A binder to this site on pyrrolidone-carboxylate peptidase from Sulfobacillus faced a mixed chemical problem: a strand edge offering backbone hydrogen bonds lay beside small hydrophobic side chains and a helix bearing both positive and negative charges. All structures and effects described here were computed, not measured by experiment.

Target sequence: MILVTYFDPFGGDTVNVSQEVATRVPQRDYIVSAELKTSKRDVEQQIPELITKVRPDAILGLGQAEGRVVPTLERVGINLIDSRIEDNRHEQYHDEMVVPDGPPAYFSTLPVRQIVETVHQHGLPIELSLSAGAFMCNQALYLMRHTARNIPAGFLHLPLLPSQAASRRHIASMGLTDQITVVSIVLDTIWLWLQRGESH

Starting minibinder sequence: SLTNEELFAGKRIVIKTEPSDNDPNGTTFYVYAKNGDDDDDDDDGDTLKLELNEKEFDEFMERHRYYLRHHHHHHQ

The predicted pose of the binder on its target:
């Protein structure tokens, strides 16, 4: 079973691409999706609770990343919250730790290179990233890894939709259908990877 | 028991959480089934199936994990 998380809209937006994609990926009974509220305090409560109660075999976080040209598979979550904007509880954080006294970073434990190669073999773009930022997406990745070190977990950032970018100057976007296809391939790759590990 | 297979067989599950109205430390779980391909997206993409407290959600997830173990691992 794969837990897929996505975020609610934030920053005055009415849409979040992670929500739009997560709700439209093809039906798979091994997928359980959950909405995260875009706030530090809600993410702190939801991530441990979802992991403890769902008990997934793997976790894929999805989040919106304005300015990314293609989907980016994050290598690392860092023990930092430092944001230029308020969260959905109207709180803003500067130079704070995700987990006080936690390690400085956690690597993704998803098969990130296999995922990238598989997506590329389908003729679709994806890149590895070394920075998930320092807002709720990075916080979620760090907490997923900190809460359950034995459960494979990672994070995929998604570029804006064309409809989101239309009113914004010089901002990249990627079509919804292509983003759904990329995420579907990512999930199927993780699932096949889990089945090989469980079958052996 | 019967609820998971009858409500969710072959469908993706979506979870939303809210603080409990009756318990400031409790959580209410809203469990949705993702509608099929033919559904109109304008109304909703998902249909609310269950509103559960924490104990009921633990029981639901136990049944769902059992369903997946016994129906999926023979899939080719």
């Amino acid at each position: 079973m794969i837990l897929v998380t996505y975020f609610d809209p934030f920053g005055g937006d009415t849409v979040n691409v992670s929500q739009e994609v997560a709700t439209r990926v093809p039906q798979r009974d091994y997928i359980v999706s959950a909405e995260l509220k875009t706030s530090k305090r809600d993410v702190e409560q939801q991530i441990p609770e979802l992991i403890t109660k769902v008990r997934p075999d793997a976790i894929l976080g999805l989040g919106q990343a304005e300015g990314r040209v293609v989907p980016t598979l994050e290598r690392v979550g860092i023990n930092l919250i430092d944001s230029r904007i308020e969260d959905n509880r109207h709180e803003q954080y500067h130079d704070e730790m995700v987990v006080p006294d936690g390690p400085p970073a956690y690597f993704s434990t998803l098969p990130v290179r296999q995922i990238v190669e598989t997506v590329h073999q389908h003729g679709l773009p994806i890149e590895l990233s070394l920075s998930a930022g320092a807002f709720m997406c990075n916080q979620a990745l760090y907490l997923m890894r900190h809460t359950a070190r034995n459960i494979p977990a990672g994070f995929l950032h998604l570029p804006l939709l064309p409809s989101q970018a239309a009113s914004r100057r010089h901002i990249a976007s990627m079509g919804l259908t292509d983003q759904i296809t990329v995420v579907s391939i990512v999930l199927d790759t993780i699932w096949l990877w889990l089945q090989r590990g469980e079958s052996h | 028991s019967l609820t998971n297979e009858e409500l969710f067989a072959g469908k993706r599950i979506v979870i939303k959480t809210e603080p409990s109205d009756n318990d400031p430390n409790g959580t209410t779980f809203y469990v949705y089934a993702k509608n099929g391909d033919d559904d109109d997206d304008d109304d909703d993409g998902d249909t609310l199936k269950l509103e559960l407290n924490e104990k009921e959600f633990d029981e639901f997830m136990e049944r769902h994990r059992y369903y997946l173990r016994h129906h999926h691992h023979h899939h080719q």

In the starting model, the binder's first strand paired with the target, I13 bonding to the backbone of target S33, and I15 to those of S33 and E35. Binder F29, on the second strand, lay against target E49 and K53, while the binder's second helix covered target M1, K53 and V54.

Our model estimated that D41P did not appreciably change binding. Neither aspartate nor proline at this binder loop position made lasting contact with the target, and the starting design remained the running best.

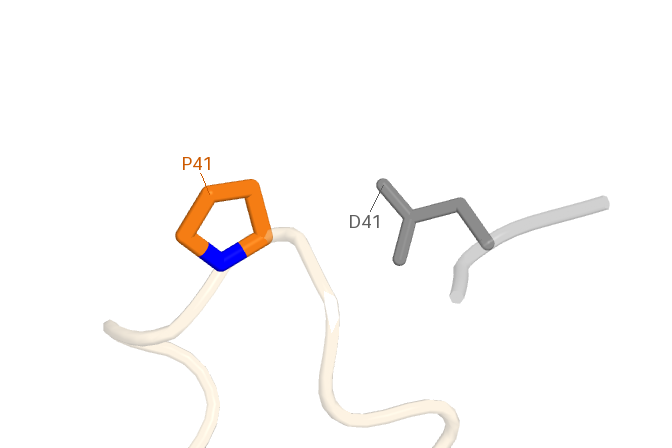
D41P is shown with the old binder laid onto the new pose, the old side chain gray and the new orange; target residues, blue in close-ups, are too distant to appear. Throughout, dashed lines are the polar contacts of just the one model drawn; only those that persist from model to model count as bonds in the text.

K34R was expected to leave the complex about as stable as before. On the second strand, lysine had hydrogen-bonded to the backbone of target T23 and rested against Q27. Arginine gave up these contacts and sat near the like-charged target R24, apparently at little net cost. It was not retained.

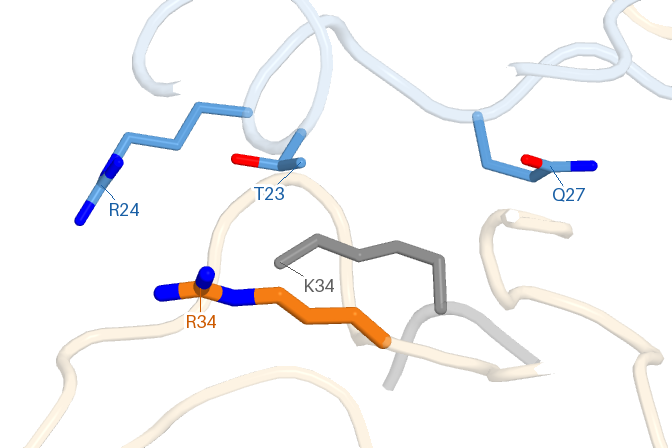
K34R is shown with target T23, R24 and Q27.

Against the target, the F57L mutant was predicted to perform worse than the running best. From the second helix, phenylalanine had spanned target K53 and V54, whereas leucine reached only K53. Binder D58 and M61 gained packing against K53, but F29 lost it, and binder T27 lost its hold on target E49. The broad ring probably filled this patch and supported its neighbours better than leucine could. F57 was kept.

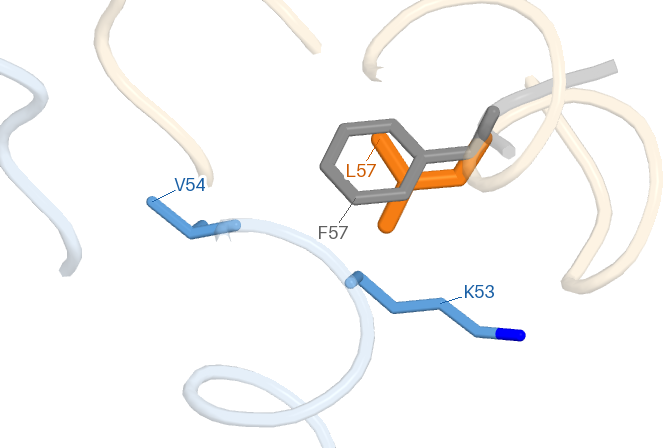
F57L is shown with target K53 and V54.

In this binder, R12K, K16T, E18D and H72R together reduced predicted binding. On the first strand, K12 traded arginine's hydrogen bonds with target A22, T23 and S33 for bonding to the V25 backbone. T16 only grazed target E35, and the shorter D18 lost the salt bridge to target K37. On the second helix, R72 lost histidine's contacts with target D29, Y30 and W191. New backbone pairing between binder I13 and target I31 evidently did not compensate. No single substitution could be blamed, and all were dropped.

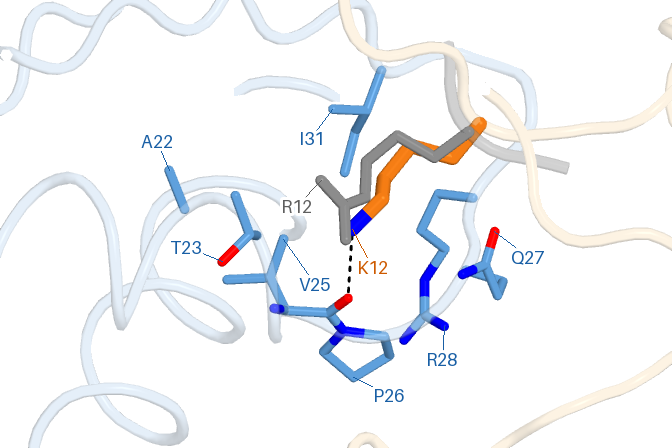
R12K is shown with target residues including A22, T23, V25, Q27 and I31.

Our model estimated that V14I boosted binding. Valine on the first strand had touched target Y6; isoleucine kept that contact and also reached T23. Its extra carbon plausibly improved the fit while preserving the β-branching that suits a strand. Nearby, binder R12 gained contact with target R24 and released A22 and I31. This mutant became the running best.

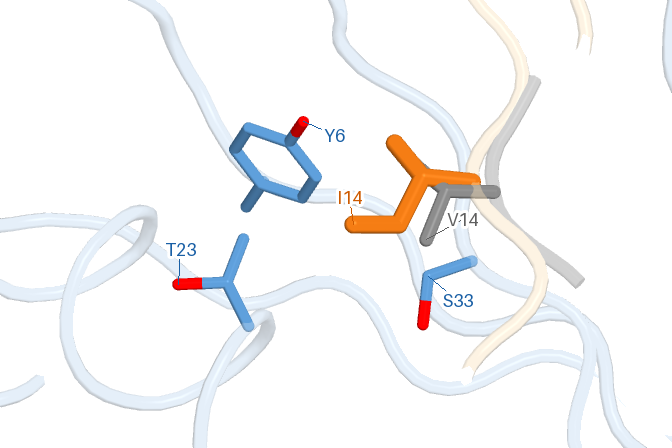
V14I is shown with target Y6, T23 and S33.

G45A was expected to leave the strength of the complex essentially unchanged. Neither loop residue engaged the target, although binder R12 shifted its packing from target R24 to V25. The running best stayed as it was.

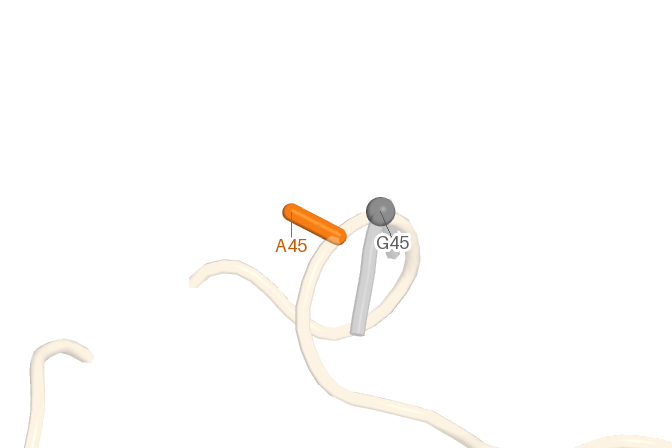
G45A is shown, with no target residue close enough to draw.

The S1G mutant was predicted to outperform the running best. Neither residue at the binder's N-terminus stayed in contact with the target. Elsewhere, binder I13 gained packing against target V32 and I14 lost it against target Y6, so the contacts did not clearly explain the gain. S1G was carried forward with V14I.

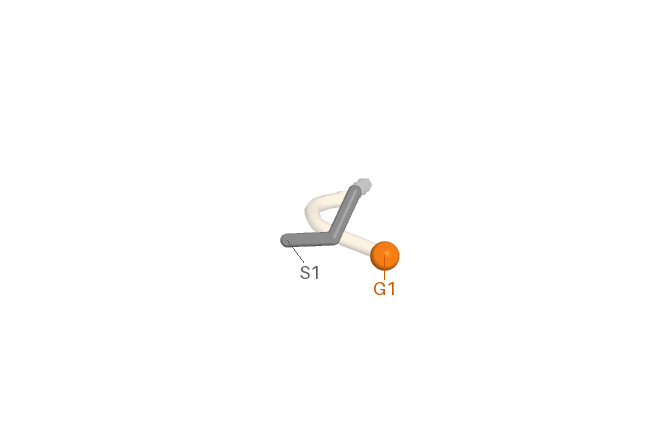
S1G is shown, with no target residue in range.

In this binder, D21K, A33L, G45A and H64F jointly boosted modelled binding. Loop positions 21 and 45 and strand position 33 stayed out of the interface. On the second helix, histidine had lain against target M1, and phenylalanine covered both M1 and V32. Matching a nonpolar ring to these nonpolar side chains was the likeliest explanation, although H64F was not tested alone. All four substitutions entered the running best.

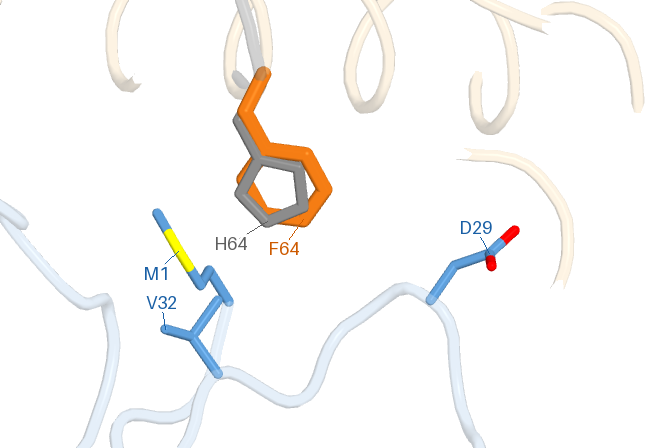
H64F is shown with target M1, D29 and V32.

Our model estimated that D38S made little difference to binding. It removed a negative charge from a binder loop position that had no persistent target contact before or after, and it was not adopted.

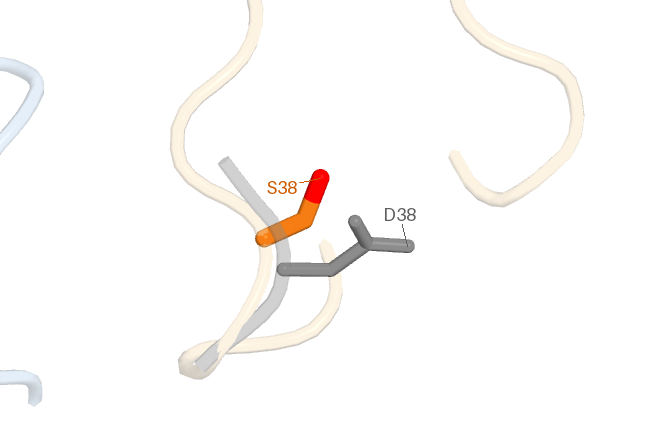
D38S is shown, with no target residue nearby.

The combination of I15S, T17N, F57H and M61Y was expected to weaken the complex greatly. The mutant could not be placed reliably on the target, leaving its new contacts unknown. Previously, binder I15 had packed against target V32 and A34, T17 had hydrogen-bonded to target Q46, and F57 and M61 had shared target V54. More polar side chains at 15, 57 and 61 may have disrupted this hydrophobic cluster, but their effects could not be separated. The set was discarded.

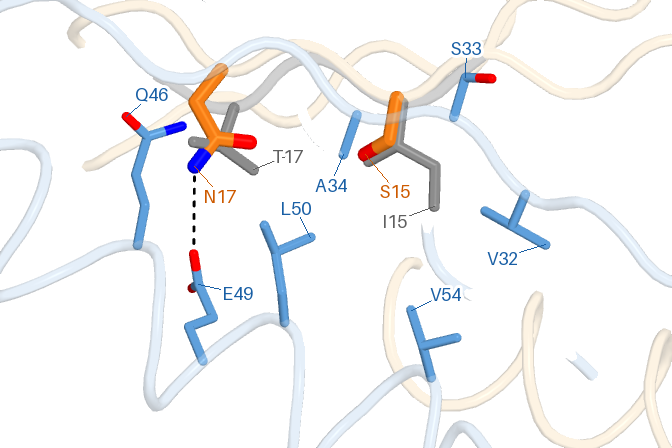
I15S and T17N are shown with target residues including V32, A34 and Q46.

Against the target, the mutant carrying R12K, I15W, F64I and R65K was predicted to perform far worse than the running best. It too yielded no dependable bound structure. Binder R12 had bonded to the backbone of target T23 and V25, and R65 to that of V54, roles that lysine might fill less well than the forked guanidinium group. Tryptophan may have been too bulky beside target V32 and A34, and I64 may have covered target M1 and V32 less fully. The cause remained unresolved, and none was kept.

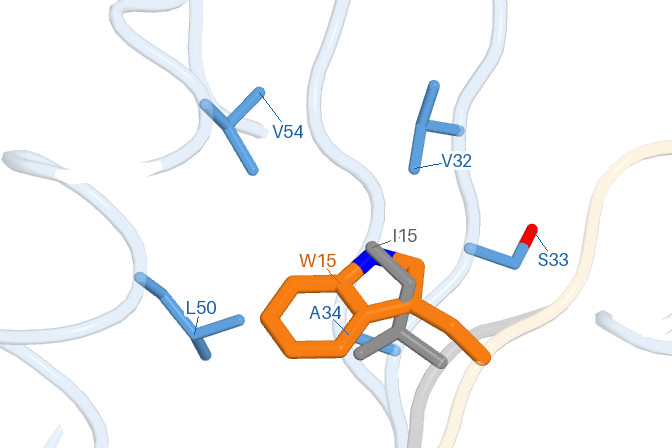
I15W is shown with target V32, S33, A34, L50 and V54.

In this binder, N22D, Y30H, A45G and D46N together scarcely altered predicted binding. These positions, on the second strand for 30 and in loops otherwise, stayed clear of the target. The salt bridge from binder E18 to target K37 disappeared, suggesting that it was not essential. The running best, including A45, was retained.

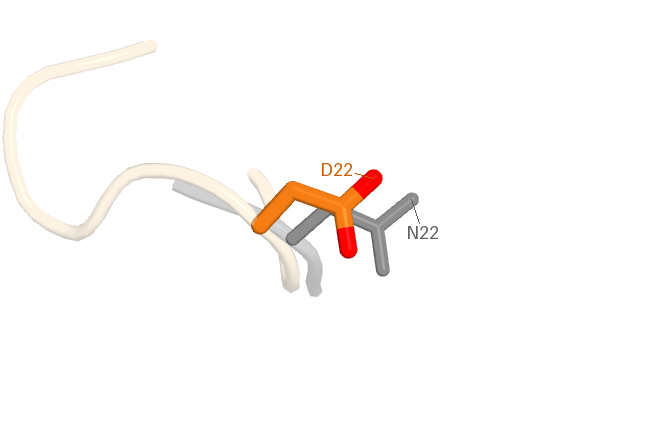
N22D is shown, with no target residue within drawing distance.

Our model estimated that G10D, F29Y, F57S and Y67F together sharply diminished binding, and no reliable complex emerged. Binder G10 and Y67 had only skimmed the target, whereas F29 had lain against target E49 and K53, and F57 against K53 and V54. Given the result with F57L, losing the ring at 57 was a plausible cause, although it was not isolated here. All four were rejected.

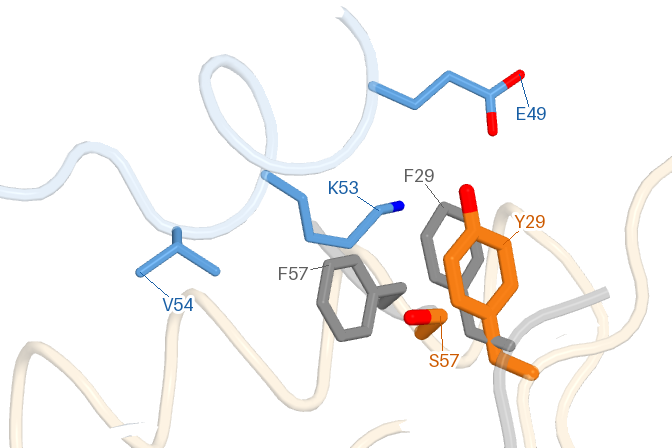
F29Y and F57S are shown with target E49, K53 and V54.

H71Y was expected to leave binding about the same. Histidine on the second helix had made no stable target contact, and tyrosine merely brushed target D29. The backbone of binder G10 gained a hydrogen bond to D29 without evident benefit, and the substitution was not carried forward.

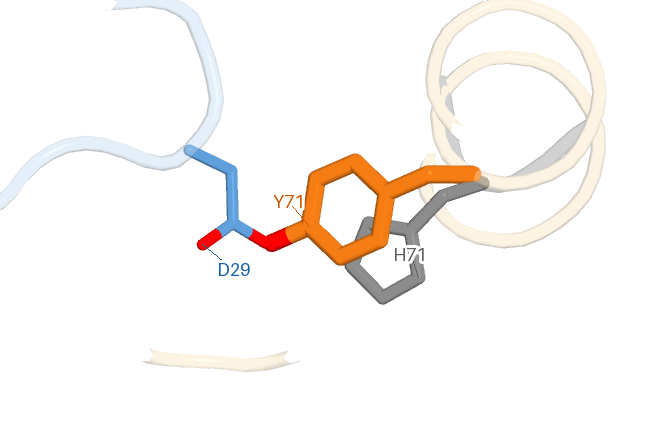
H71Y is shown with target D29.

The F64Y mutant was predicted to perform on a par with the running best. Tyrosine preserved the packing against target M1 and V32 and added a hydrogen bond to the D29 backbone, which perhaps only repaid the cost of removing water from the hydroxyl. F64 was kept.

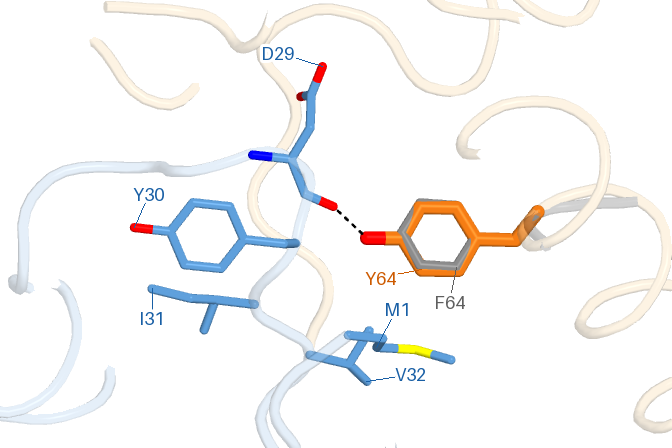
F64Y is shown with target residues including M1, D29 and V32.

The best design overall carried S1G, V14I, D21K, A33L, G45A and H64F, and was predicted to bind far better than the starting design, through a confidently modelled interface.

Final minibinder sequence: GLTNEELFAGKRIIIKTEPSKNDPNGTTFYVYLKNGDDDDDDDDADTLKLELNEKEFDEFMERFRYYLRHHHHHHQ

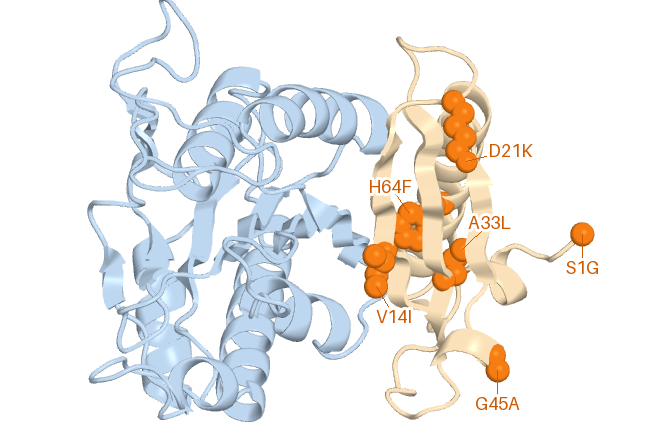
The final complex is shown with the target pale blue, the binder pale orange and the substituted side chains as orange spheres.

The predictions favored a binder strand paired with target S33 and E35, bearing β-branched hydrophobic residues at 13 to 15, with isoleucine preferred to valine at 14. On the second helix, they favored phenylalanine at 57 against target K53 and V54, and phenylalanine or tyrosine at 64 over target M1 and V32. Binder F29 and M61 completed this packing, and R12 and R65 bonded to the target backbone, although none of these four was varied alone. The changes to avoid were loss of the phenyl ring at 57 and, judging only from combined substitutions, a small polar or very bulky residue at 15 and lysine in place of either arginine.